Shaping a helical minibinder against a DUF2007 domain

The surface this binder covers is mostly one face of a helix, with neighbouring residues from a loop and from the end of the chain. It offers aromatic and aliphatic side chains, edged by glutamates. The target is a DUF2007 domain-containing protein from a Bacteroidales bacterium, and the binder is an 84-residue minibinder.

Target sequence: MDGNWVLIYSTSQFYKAEIIKGMLEEQEIAAVVVNKQDSAYFFGEVEVFVPADCAIKAKRLVNEQKEI

Starting binder: NSLTRRIWKIIFEAIAKFNERGDDGNVTVADVLREVEELIERVRSKSGGNAAARRASIRKFARVVRRVLAQLLAERAARRRRRQ

The predicted pose of the binder on its target:
């Protein structure tokens, strides 16, 4: 992960992070999911990062989908 | 735009519903995909545009849905192994 990337979404449910990633990529925003959860019991957080210059737009899109 | 927001809400709700039902042998990945594609088609058909563009758009959303469902099934399998 090169460049300046910022966290814009965090969840305890992996599938939600993947949906957020798909939504951002559909809007042509690069997104990376970092799964910090335990592999056996899935405790922990899953995080979504975007390039810093896309952060405001990405956060706005996520906020519009706040039921996620 | 509001159309795109509606489509992602449909996708989220369908996947969340599948996730909540757990290992229900009566609902398959294909069932969920079919339901999602039909709902998206209804929403997009009202926005106009040509049928080829709509189908291409739906296929793009379907790839995301399929990827997420596969990950959920993998998580279910891992959890069953831990409980056994």
């Amino acid at each position: 992960m090169d460049g300046n990337w910022v966290l814009i979404y965090s969840t305890s449910q992996f599938y939600k992070a993947e949906i957020i990633k798909g939504m951002l990529e559909e809007q042509e925003i690069a997104a990376v999911v970092v799964n910090k959860q335990d592999s056996a019991y899935f405790f922990g957080e899953v995080e979504v990062f975007v390039p810093a210059d896309c952060a405001i737009k990405a956060k706005r899109l996520v906020n519009e989908q706040k039921e996620i | 735009n509001s159309l795109t927001r509606r489509i992602w809400k449909i996708i989220f709700e369908a996947i969340a519903k599948f996730n909540e039902r757990g290992d229900d042998g009566n609902v398959t990945v294909a069932d969920v995909l079919r339901e999602v594609e039909e709902l998206i088609e209804r929403v997009r058909s009202k926005s106009g545009g040509n049928a080829a563009a709509r189908r291409a758009s739906i296929r793009k959303f379907a790839r995301v849905v399929r990827r997420v469902l596969a990950q959920l099934l993998a998580e279910r399998a891992a959890r069953r192994r831990r409980r056994q």

Every structure and every effect on binding described here is a computed prediction, not a measurement.

The binder makes contact through its first and third helices. From helix 1, W8 lies across target I19, G22, M23 and E26, while F12 meets target K16, I19 and I68. Helix 3 runs past target G22, E18, Y15 and F14 toward the loop bearing F42. Mutations always refer to the binder, and each mutant is built on and compared with the current lead, initially the starting design.

The I15M mutant is predicted to engage the target about as strongly as the current lead. In helix 1, isoleucine and methionine both rest against target Y15 and I19. The flexible methionine apparently adapts to this hydrophobic spot without adding anything, and the lead stays as it is.

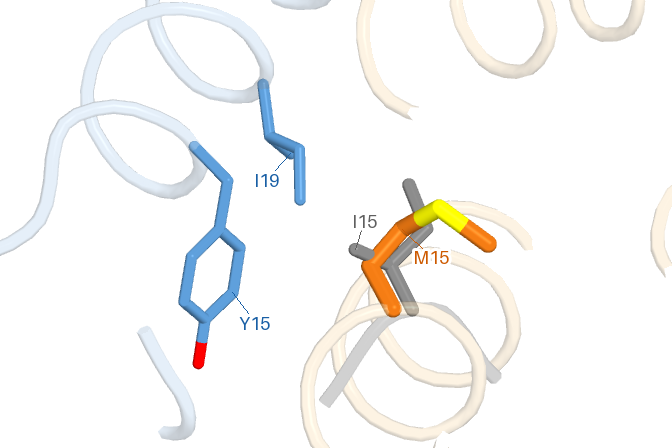
I15M beside target Y15 and I19, with the old side chain in gray, the new one in orange and target residues in blue. The close-ups each come from a single predicted structure, whose polar contacts are dashed; only those that persist from model to model count as bonds in the text.

With N19D in place, the binder is expected to bind worse. The asparagine, also in helix 1, lies against target Y15, but the mutant has no reliable pose from which to read new contacts. A negative charge may be costly to shield from water beside an aromatic ring. Asparagine stays.

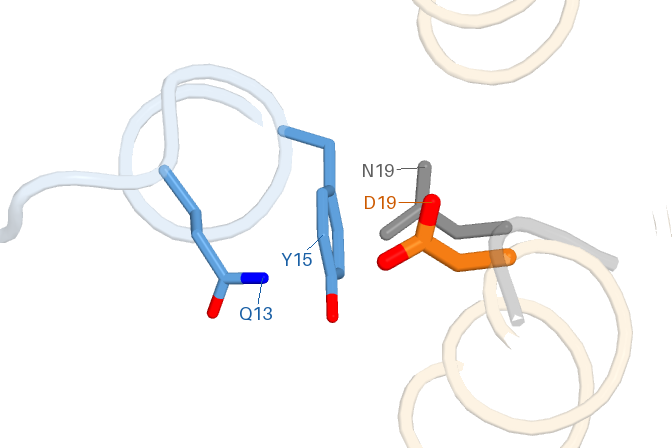
N19D with target Q13 and Y15.

The modelled complex with Q71H holds about as tightly as that of the current lead. Glutamine in helix 3 touches target F14 and E18, whereas histidine keeps only F14. Elsewhere, binder A16 reaches target Y15. These changes may simply cancel, and the mutation is not kept.

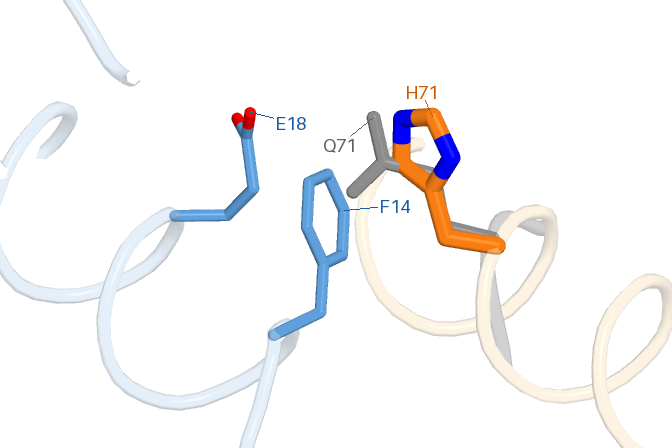
Q71H with target F14 and E18.

The L72V mutant is predicted to engage the target more strongly than the current lead. Both side chains pack from helix 3 against target Y15, but the shorter valine may let the helix settle differently. Binder A16 gains contact with that tyrosine, and binder E75 and R79 form hydrogen bonds to target N35 and Q37. In exchange, binder F61, V68 and E75 leave target E26, Y15 and F42, respectively. This mutant becomes the lead.

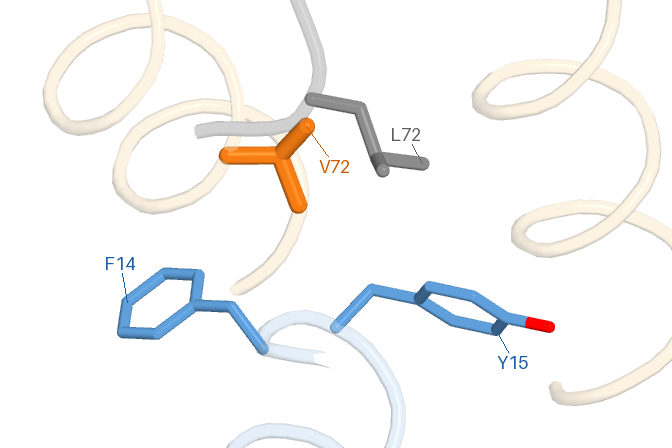
L72V with target F14 and Y15.

With I15V added, the binder is expected to bind better. Valine touches target Y15 and I19 just as isoleucine does, so the contacts alone do not explain the gain. Perhaps removing a carbon eases a close fit while preserving hydrophobic contact. I15V is carried forward alongside L72V.

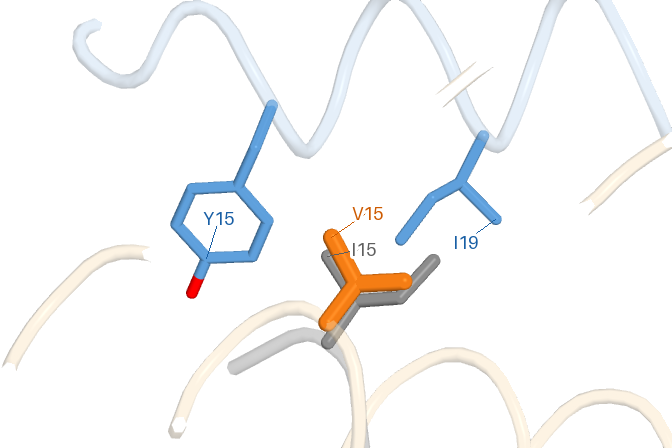
I15V with target Y15 and I19.

The V72T complex is predicted to be far weaker than that of the current lead. Valine packs on target Y15, whereas threonine finds no lasting partner. Binder W8, K60 and V68 also lose their contacts with target Q65, E26 and I19, although binder R5 and K9 pick up target E64 and E67. Threonine is nearly valine's shape, with a hydroxyl replacing a methyl, which suggests that this position needs a nonpolar surface. Valine stays.

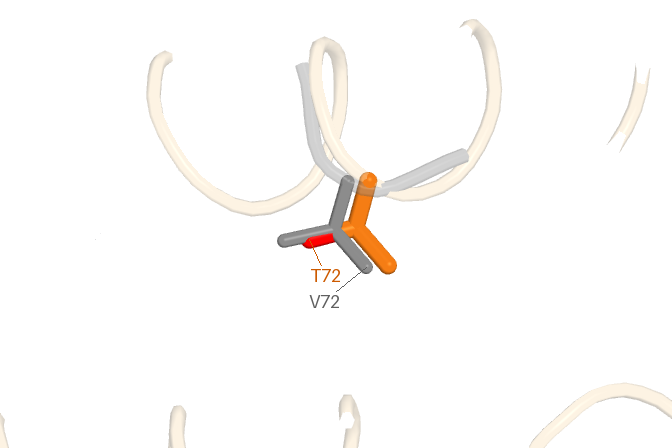
V72T, with the old binder laid onto the new pose and no target residue near enough to draw.

The V68S mutant engages the target about as strongly as the current lead in the prediction. Valine in helix 3 touches target E18 and I19, and serine retains only I19. Binder W8 gains a hydrogen bond to target E26 and binder E75 returns to target F42, while the salt bridge from binder K60 to target E26 is among the losses. A small polar residue seems tolerable here, but the lead is unchanged.

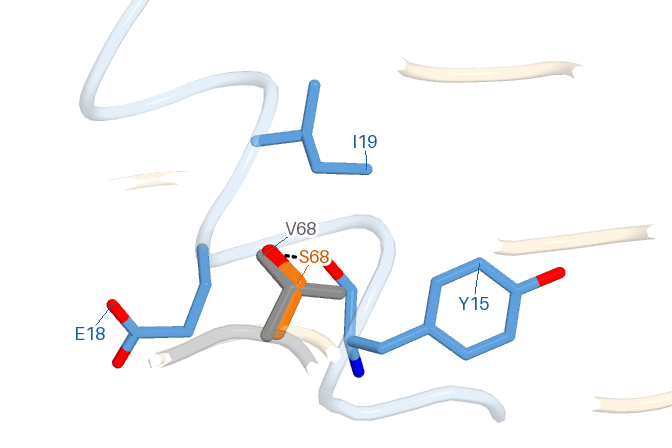
V68S with target Y15, E18 and I19, the old binder laid onto the new pose.

With V68L in place, the binder is expected to bind far worse. Leucine adds target Y15 to valine's partners, E18 and I19, but the pose shifts. Binder V15 comes off target I19, binder V64 comes off target G22, and binder E13 ends up near the like charge of target E67. The larger side chain probably wedges the helices away from their seat, so touching more locally can cost contact elsewhere. The mutation is dropped.

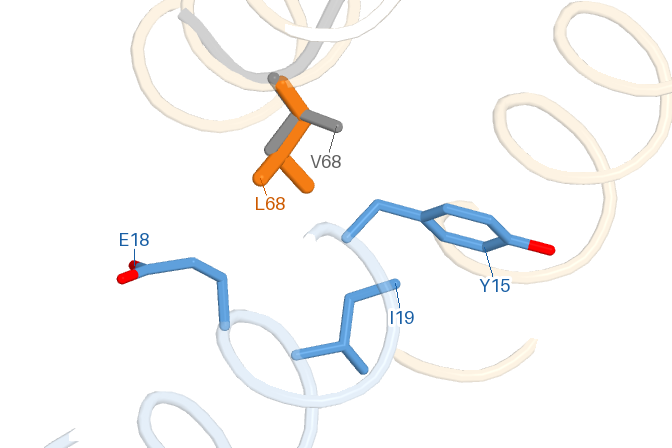
V68L with target Y15, E18 and I19, the old binder laid onto the new pose.

The modelled V15L complex is much looser than that of the current lead. Leucine still meets target Y15 and I19, but binder F12 loses target I68 and the salt bridge from binder K60 to target E26 breaks. Isoleucine, methionine and leucine all fare less well here than valine, consistent with limited room. Leucine's forked end may be particularly awkward to accommodate. Valine remains.

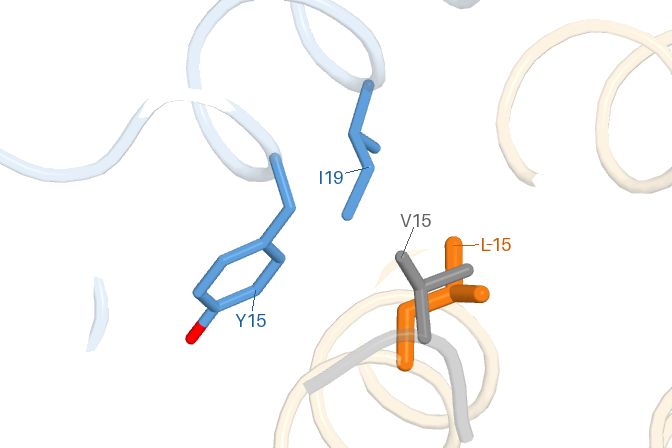
V15L with target Y15 and I19.

The F12W mutant is predicted to engage the target less strongly than the current lead. Phenylalanine in helix 1 sits among target K16, I19 and I68. Tryptophan keeps the first two but trades I68 for I20. The larger ring may fit less well between the target's helix and its tail, and phenylalanine is retained.

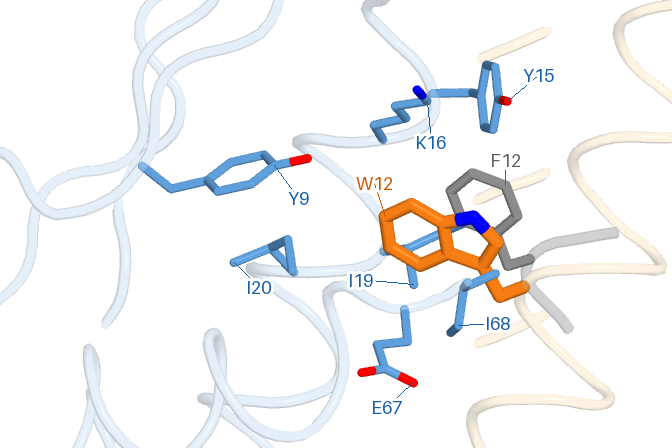
F12W among target residues including K16, I19, I20 and I68.

With W8Y in place, predicted binding is far worse. In the lead, tryptophan packs on target I19, M23, E26 and Q65. Tyrosine makes hydrogen bonds involving the backbone at target G22 and Q65, and still touches M23 and E26, but it gives up I19. The pose moves, separating binder F12 from target I68 and binder V64 from target G22. The broad indole ring appears to anchor helix 1 in a way these hydrogen bonds cannot replace. Tryptophan stays.

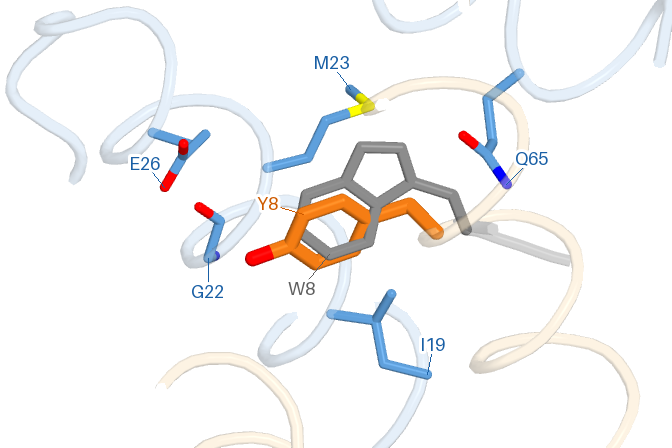
W8Y with target I19, G22, M23, E26 and Q65.

The V68I complex is computed to hold less tightly than that of the current lead. Isoleucine has valine's partners, target E18 and I19, yet binder W8, V64 and E75 lose touch with target Q65, G22 and N35, respectively. As with leucine, extra bulk here seems to disturb the surrounding interface. The lead is unchanged.

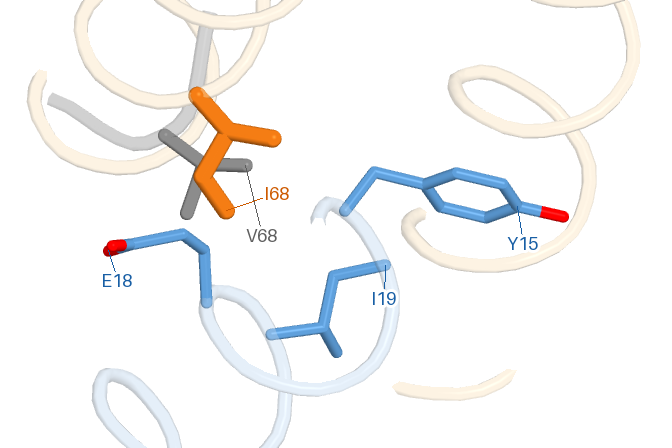
V68I with target Y15, E18 and I19.

The V68A mutant is predicted to engage the target more strongly than the current lead. Alanine gives up target E18 and keeps I19. Binder W8 hydrogen bonds to target E26, and binder E75 and A78 pack on target F42, although the salt bridge from binder K60 is again among the losses. Much of this resembles the serine mutant. A small residue probably lets helix 3 sit close, and alanine may outdo serine because it favors a helix and puts no hydroxyl against target I19. V68A joins the lead.

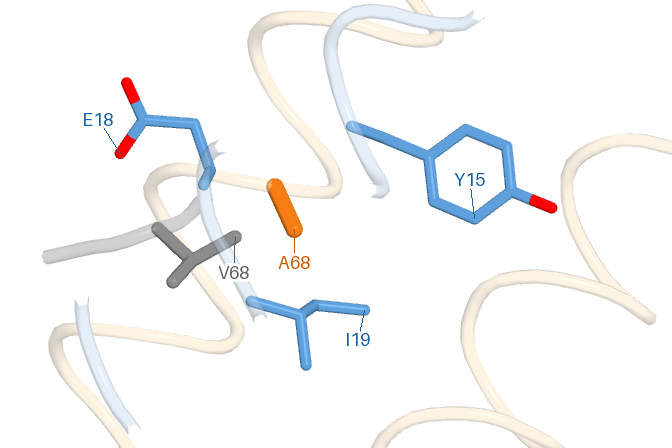
V68A with target Y15, E18 and I19.

With S45R+F61Y+Q71L+R81A in place, the binder is expected to bind better. In helix 3, Y61 keeps phenylalanine's packing on target E26 and adds a hydrogen bond to it. L71 covers target F14 and Y15, as glutamine does in the lead, and also reaches E18. Binder positions 45, in helix 2, and 81, in helix 3, make no consistent target contact before or after. Binder R67 gains packing on target E18, while binder R82 leaves target A40. A hydroxyl beside a carboxylate and a leucine beside aromatic rings are both sensible chemistry, but no single mutation can be credited. All four are carried forward.

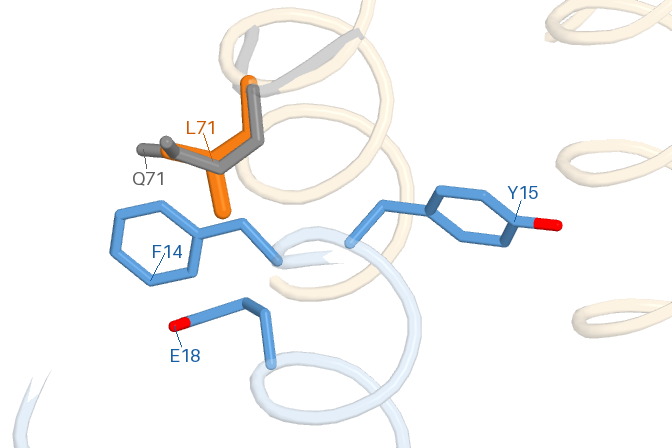
Q71L with target F14, Y15 and E18.

The modelled V64L complex is less tight than that of the current lead. Valine in helix 3 lies over target G22, and leucine extends to E18 as well. Because glycine has no side chain, a neighbouring helix can approach closely, and leucine may be too long for that arrangement. Valine is kept.

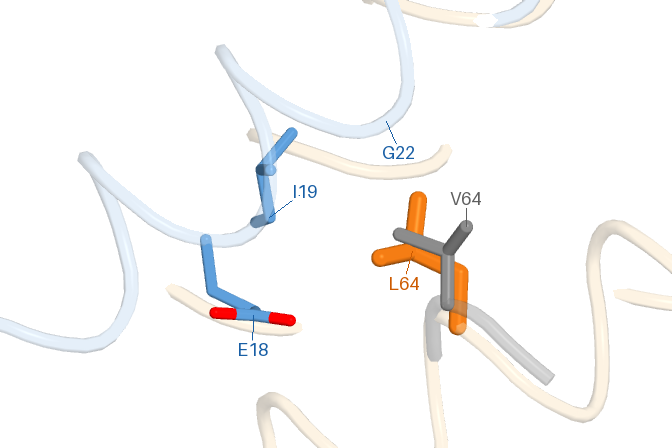
V64L with target E18, I19 and G22.

The R82A mutant is predicted to engage the target about as strongly as the current lead. Near the end of helix 3, arginine rests on target Y41, whereas alanine only grazes A40 and Y41. This peripheral contact seems to contribute little, and the lead keeps its arginine.

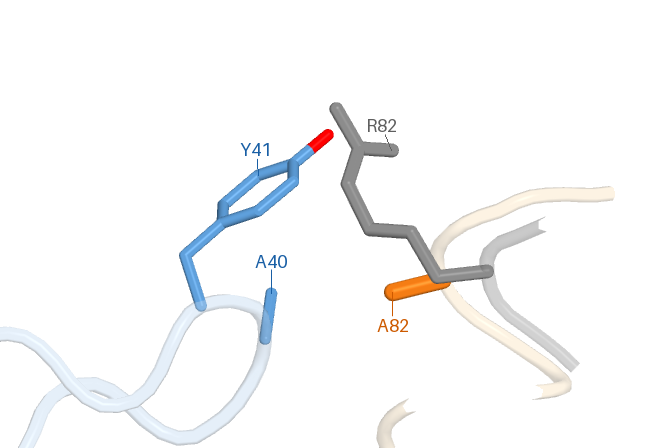
R82A with target A40 and Y41.

The best design overall is therefore I15V+S45R+F61Y+V68A+Q71L+L72V+R81A. It is predicted to bind far better than the starting design, and its interface is modelled with confidence.

Final binder: NSLTRRIWKIIFEAVAKFNERGDDGNVTVADVLREVEELIERVRRKSGGNAAARRASIRKYARVVRRALALVLAERAARRARRQ

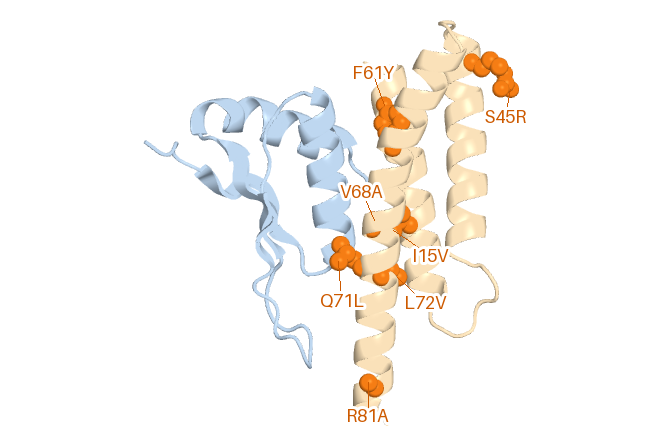
The whole final complex, with the target in pale blue, the binder in pale orange and the side chains that differ from the start as orange spheres.

The predictions favor a close, mostly nonpolar fit around target Y15, I19 and G22. On the binder, they favor tryptophan at 8 and phenylalanine at 12 as aromatic anchors, with compact side chains nearby: valine at 15, 64 and 72, and alanine at 68. Tyrosine at 61, facing target E26, and leucine at 71, facing target F14 and Y15, belong to a favored combination whose parts are not tested separately. Binder position 82 appears forgiving. The predictions disfavor anything bulkier than valine at 15, 64 or 68, the tested ring swaps at 8 and 12, and placing aspartate at 19 or threonine at 72, both positions that face target Y15.